A methionine stood out on the helical face of the target, an acyl carrier protein from Campylobacter, with a serine beside it and an aliphatic patch and several charged residues nearby. The binder was a nanobody (VHH). None of its variants was made or assayed, so all structures and binding effects are predictions.

Target sequence: MDKKIAKFKDTIECDEPITPQTPLDSLAEWDSMGKISTIVMLADDYNHTLTYDELKELKVVGDILDLMNE

Starting nanobody: EVQLVESGGGLVQPGGSLTLSCAASGFSFRILDMAWYRQAPGKKRELVAGIGDGGRIRYMDSVKGRFTISRDNAKNSVYLQMNSLRAEDTAVYYCATLIEIEDEDGDEQLLLLWGQGTLVTVSS

Folding the sequences together gives this model.
């Protein structure tokens, strides 16, 4: 869990404390660039190709962490 | 349909400069964010620079002060000015573009497009 949070923070370049319950919309780093970087990270590091429908349903940090399996 | 065309790569000496261009063309779309990524052989693709809809710019630490990203919304284009190039900048550079498309029903859709890549080689 802590490793996944650190990985996500690095992906979007976030320096503030976050938790799995933190709303993505509350993060200044969750902009279009943060979304692009997250899509790439999930594909490259976790072999998960994020679909458009999945992207629209992301609400909290935990939703992304749940896709970071394996 | 929206297409991305990248250009500007090539062979350059260390300390040299190159300008990369990425232009989007098509119908019924608006560009939200544009970014440059690069991938060296045997390495993962990494974000180099990004420029957002509101003009927010981000660079990876190793290129700050050397690279400048800019966009021309009237031409649907993004540019990457690369100065003081080093051997470690050798990679295939990819344009990534997040666009908003309006479908037949008037609903907005998001689409992430990638260019074909343009090779930058920094070598004596």
């Amino acid at each position: 869990m802590d490793k996944k949070i650190a990985k996500f923070k690095d992906t979007i370049e976030c320096d503030e404390p976050i938790t799995p319950q933190t709303p993505l919309d509350s993060l200044a780093e969750w902009d279009s660039m943060g979304k692009i970087s997250t899509i790439v990270m999930l594909a490259d590091d976790y072999n998960h190709t994020l679909t458009y429908d999945e992207l629209k349903e992301l609400k909290v940090v935990g939703d992304i962490l749940d896709l970071m399996n394996e | 349909e929206v297409q991305l065309v990248e250009s500007g790569g090539g062979l350059v000496q260390p300390g040299g400069s190159l300008t990369l261009s990425c232009a989007a063309s098509g119908f019924s779309f608006r560009i939200l964010d544009m970014a440059w990524y690069r991938q060296a052989p045997g390495k993962k693709r990494e974000l180099v620079a990004g420029i957002g809809d509101g003009g927010r710019i981000r660079y990876m630490d190793s290129v700050k002060g050397r690279f400048t990203i800019s966009r021309d919304n009237a031409k649907n284009s993004v540019y990457l000015q690369m100065n003081s190039l080093r051997a470690e900048d050798t990679a295939v550079y990819y344009c990534a573009t997040l666009i908003e498309i309006e479908d037949e029903d008037g609903d907005e859709q998001l689409l992430l497009l990638w260019g074909q890549g343009t090779l930058v080689t920094v070598s004596s």

Numbering runs sequentially along each chain and follows no antibody scheme. At the start, binder residues from CDR1 and CDR2 met that methionine, target M33, and its neighbors D31 and S32, while the framework and CDR3 covered target I36, I39, V40 and Y52. Each mutant was compared with the reference, the best design up to that point.

The replacement R58K altered a CDR2 arginine that formed a salt bridge with target D31, hydrogen-bonded to the backbone of target I12 and lay against target M33. It was predicted to be harmless, and the starting design remained the reference. The lysine still touched M33 and paired with target E13, so one salt bridge may have substituted for another.

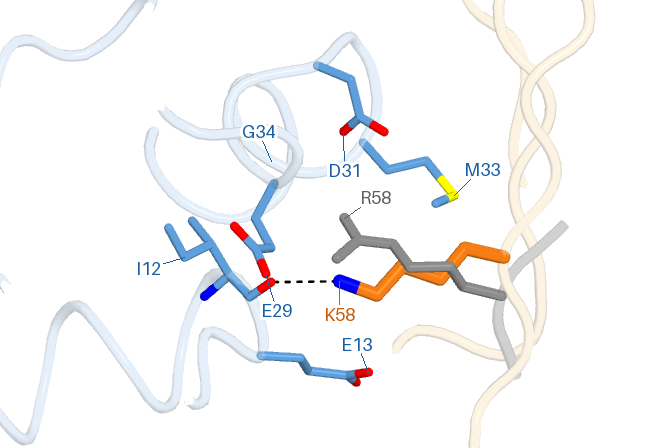
Binder R58K near target I12, E13, D31 and M33, with the old side chain in gray, the new one in orange and target residues in blue. Throughout, dashed lines are the polar contacts of just the one model drawn; the discussion ignores those that don't recur across predictions.

G52T added a side chain where a CDR2 glycine had only grazed target M33. Predicted affinity increased, and this mutant became the reference. The threonine rested on M33, as binder D33 and A35 now did too. Binder R45 reached target V40, while binder D33 stopped packing against target S32. Fuller enclosure of the nonpolar methionine probably explained the gain.

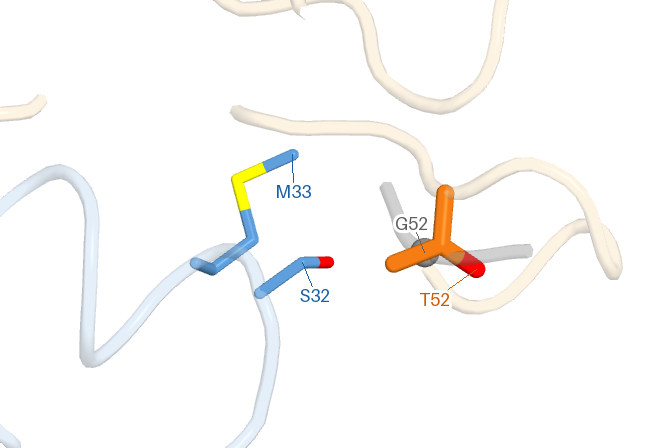
Binder G52T with target S32 and M33.

L110K and L112Y were made together in CDR3. Binder L110 had touched target Y52 and K56 and made a backbone hydrogen bond to target D53, and binder L112 had covered target I36. The modelled interaction got weaker. Neither new residue held a steady contact, and binder R45 left target V40. Lost nonpolar packing was a likely cause, although the two replacements could not be judged separately.

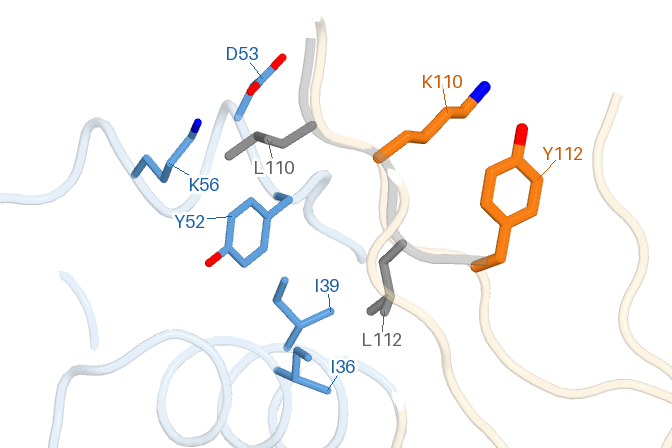
Binder L110K and L112Y with target I36, I39, Y52, D53 and K56.

In CDR2, G50S was combined with R58L. The glycine had scarcely reached target M33, whereas the arginine lay against it and paired with target D31. The combination was computed to be unfavorable. The serine touched M33, but the leucine found no stable partner, binder A35 lost M33, and binder Y37 lost a hydrogen bond to the backbone of target S37. Removal of the salt bridge may have contributed, but this mutant did not isolate it.

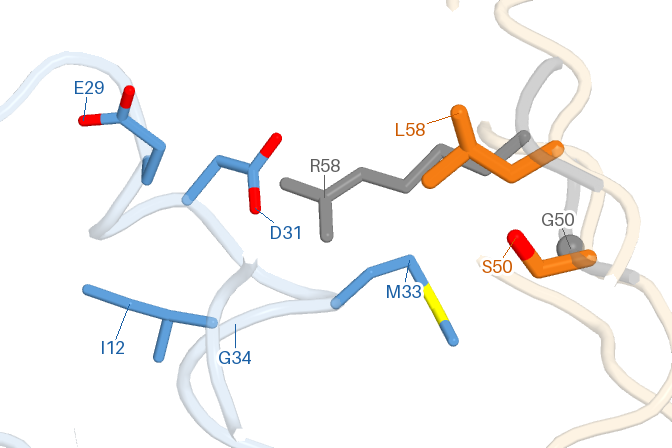
Binder G50S and R58L with target I12, D31 and M33.

I51V shortened a CDR2 isoleucine that made only marginal contact with target M33. Predicted affinity was essentially unchanged, and the isoleucine stayed. The valine was just as peripheral, suggesting that the missing methyl group mattered little to the interface.

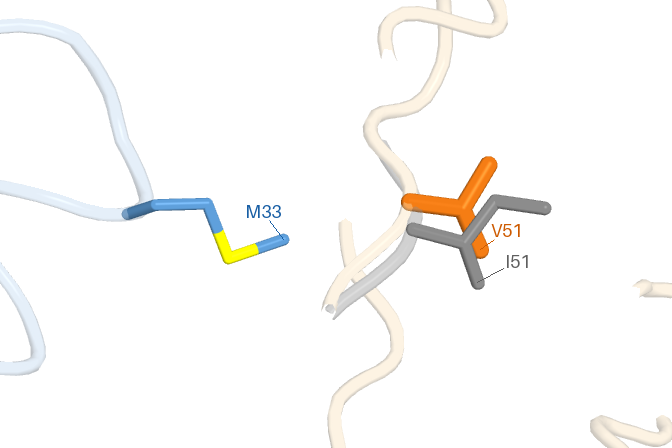
Binder I51V with target M33.

L98Y put an aromatic ring in place of a CDR3 leucine that leaned on target Y52. The calculation disfavored it. The tyrosine kept that contact, and new ones appeared elsewhere with target I12, S32 and S37. However, binder D33 and A35 lost their packing against target M33, and binder L110 lost target K56. The larger ring may have shifted the way the nanobody sat.

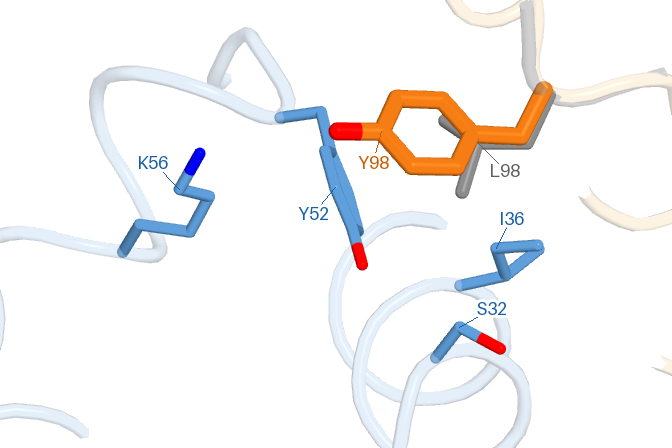
Binder L98Y with target S32, I36, Y52 and K56.

I51W enlarged the CDR2 isoleucine at the fringe of target M33. This replacement was predicted to be harmful. The tryptophan itself hardly met the target. Binder L47 gained M33 and binder D53 reached target D31, but binder D33, L98 and L110 lost packing with target M33, Y52 and K56, respectively. Since valine had been tolerated, the added bulk plausibly acted by displacing neighboring residues.

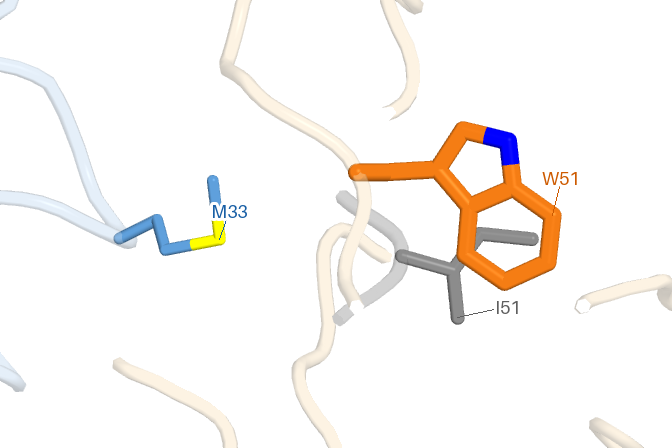
Binder I51W with target M33.

G54D introduced an acid at a CDR2 glycine that had no lasting contact with the target. The effect was computed to be neutral, and the replacement was not kept. The aspartate also lacked a partner, consistent with a position outside the interface.

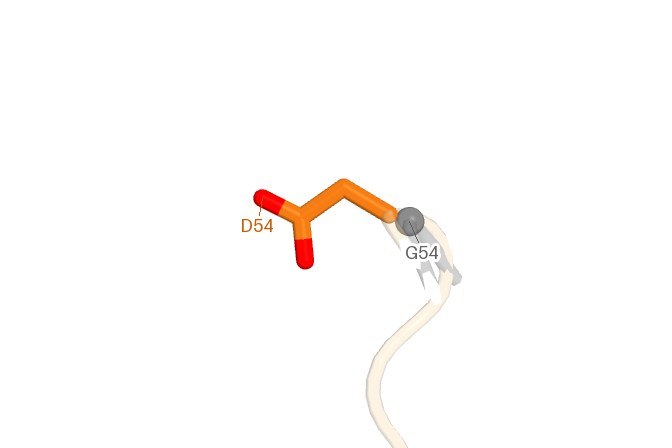
Binder G54D, with no target residue close enough to be drawn.

R58S placed a small polar residue where the binder arginine had paired with target D31 and touched target M33. Predicted affinity decreased sharply. The complex could not be modelled with confidence, so no new contacts could be assigned. This reference may have depended on a long, positive side chain here, which would fit the earlier tolerance of lysine.

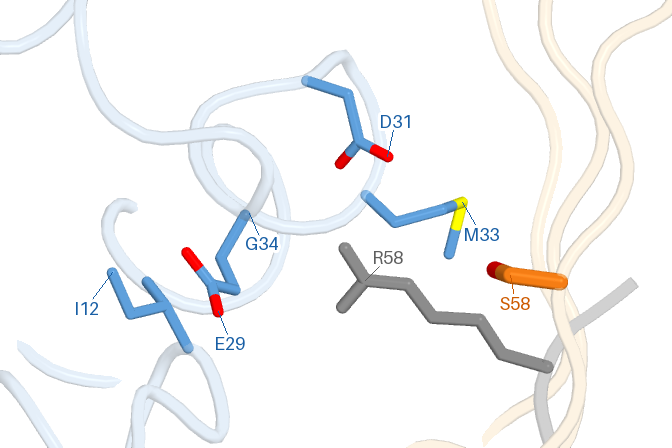
Binder R58S with target I12, D31 and M33.

L98W exchanged the CDR3 leucine beside target Y52 for the largest aromatic residue. The modelled interaction weakened. The tryptophan lay on target I36 and I39 instead, and binder W114 also reached I36. As with tyrosine, binder D33 lost target M33 and binder L110 lost target K56, so the new hydrophobic packing apparently came at the expense of the fit elsewhere.

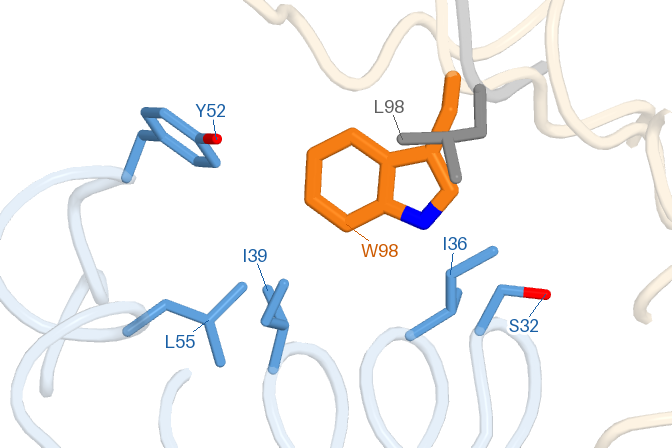
Binder L98W with target I36, I39 and Y52.

D33R reversed the charge of a CDR1 aspartate that hydrogen-bonded to target S32 and touched target M33. It was computed to be strongly unfavorable. No reliable binding arrangement emerged, leaving no contacts to explain the result. One possibility was that arginine was too long for the space beside these two target residues.

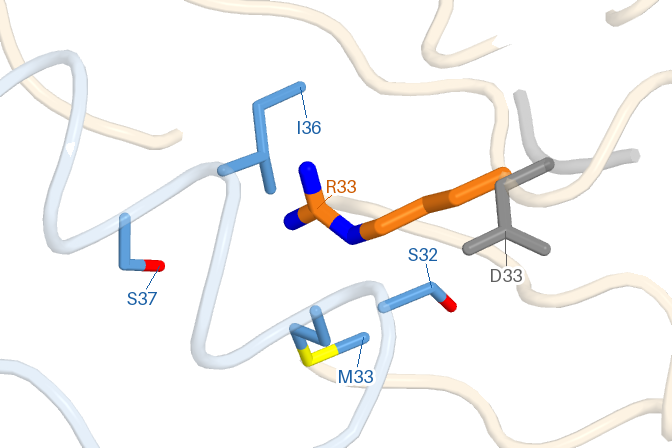
Binder D33R with target S32, M33, I36 and S37.

With L98F, the binder leucine that contacted target Y52 became a purely nonpolar aromatic. Predicted affinity decreased. The phenylalanine reached target S32, K35, I36 and Y52, yet binder D33 and L110 again lost their packing against target M33 and K56. All three aromatics shared these losses, which suggested that a ring here disturbed the wider interface however well it packed locally.

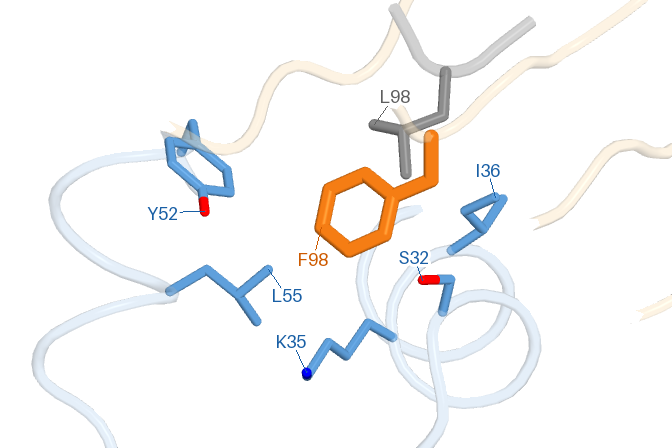
Binder L98F with target S32, K35, I36 and Y52.

G50S was next paired with L110N. The binder glycine had brushed target M33, and the leucine had touched target Y52 and K56 while its backbone bonded to target D53. Together they were predicted to be harmless, and the reference did not change. The serine and binder L47 met M33, and the asparagine preserved the Y52 and D53 contacts while hydrogen-bonding to K56. Binder Y37 lost its hydrogen bonds to target S37 and binder R58 left M33, so gains and losses may have cancelled.

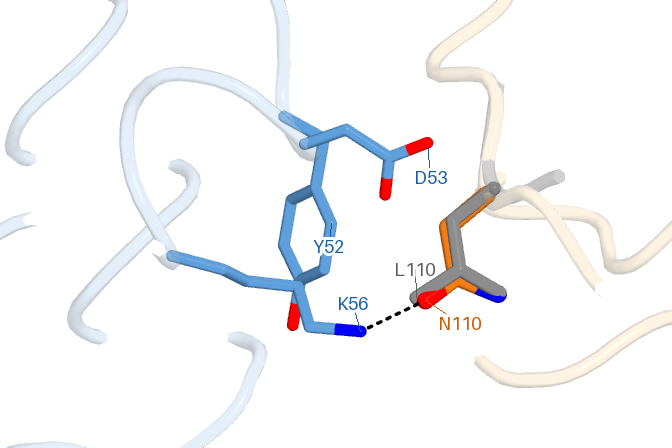
Binder L110N with target Y52, D53 and K56.

D33A removed the carboxylate from the CDR1 residue that hydrogen-bonded to target S32 and lay against target M33. The modelled interaction became much stronger, and this mutant, which also carried G52T, became the reference. The alanine fitted against both S32 and M33. The backbone of binder L32 now bonded to S32, binder L47 joined the packing around M33, and binder R58 bonded to the backbone of target T11. Binder Y37 gave up its hydrogen bonds to target S37. A methyl group probably suited this close approach because it avoided the cost of stripping water from a charge next to the methionine.

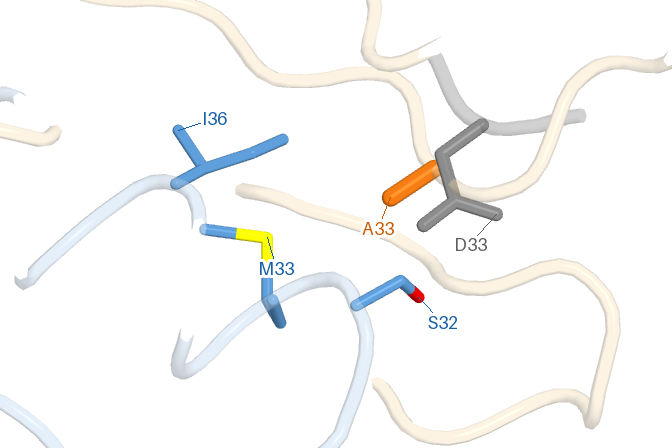
Binder D33A with target S32, M33 and I36.

E108P and L110E changed two CDR3 residues that both met target Y52, the glutamate through a backbone hydrogen bond and the leucine through packing. The pair was favored by the calculation and was carried into the new reference. The proline only skimmed target K56, while binder E110 formed a salt bridge with target K35, which binder L98 now touched as well. The charge pair may have helped, and proline may have stiffened the loop, but neither replacement was examined alone.

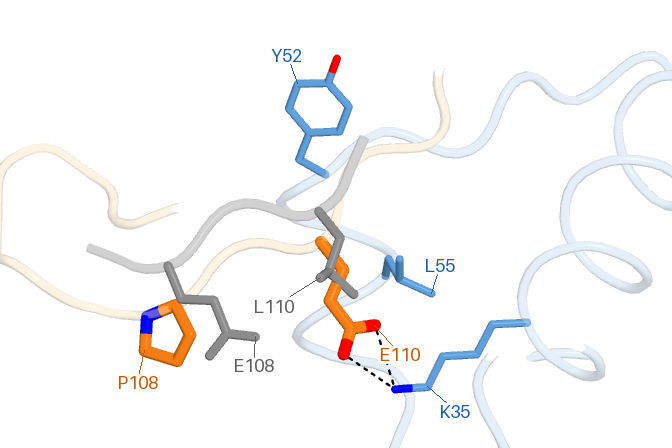
Binder E108P and L110E with target K35, Y52 and L55.

R58L was then made by itself. In this reference, the binder arginine formed a salt bridge with target E13 and hydrogen-bonded to target S37 and the backbone of target T11. Predicted affinity stayed about the same, and the arginine was retained. The leucine settled against target M33, where nonpolar packing may have offset the lost polar contacts. The contrast with the earlier G50S and R58L mutant could reflect either the absence of the serine or the replacements adopted since.

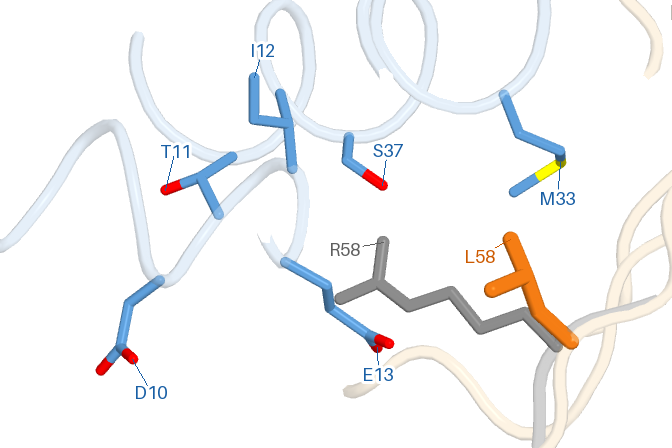
Binder R58L with target T11, E13, M33 and S37.

The best design overall carried D33A, G52T, E108P and L110E. Its interface was modelled with confidence, and the calculation favored it over the start by a large margin.

Final nanobody: EVQLVESGGGLVQPGGSLTLSCAASGFSFRILAMAWYRQAPGKKRELVAGITDGGRIRYMDSVKGRFTISRDNAKNSVYLQMNSLRAEDTAVYYCATLIEIEDEDGDPQELLLWGQGTLVTVSS

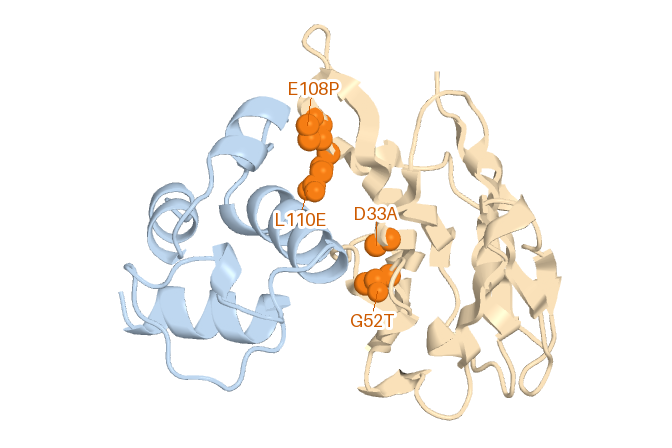
The final complex, with the target in pale blue, the binder in pale orange and side chains that differ from the start as orange spheres.

Taken together, the predictions favored a binder that surrounded target M33 with uncharged side chains: alanine at binder positions 33 and 35, threonine at 52 and leucine at 47, with the backbone of binder L32 bonding to target S32. The aliphatic patch of target I36, I39 and V40 was covered by hydrophobic binder residues Y37, L98, L112 and W114, and target Y52 by binder L111. Complementary charges bordered this core, with binder K44, R45, R56, R58 and E110 facing target D45, D44, D31, E13 and K35, respectively.

The calculations disfavored aspartate and especially arginine at binder position 33, aromatic rings at 98, tryptophan at 51, and lysine at 110 combined with tyrosine at 112. At binder position 58, they tolerated lysine in the starting design and leucine in the final one, but strongly disfavored serine where it was tried. In general, they preferred a close, uncharged fit around the methionine to larger side chains that added contacts of their own while disturbing that fit.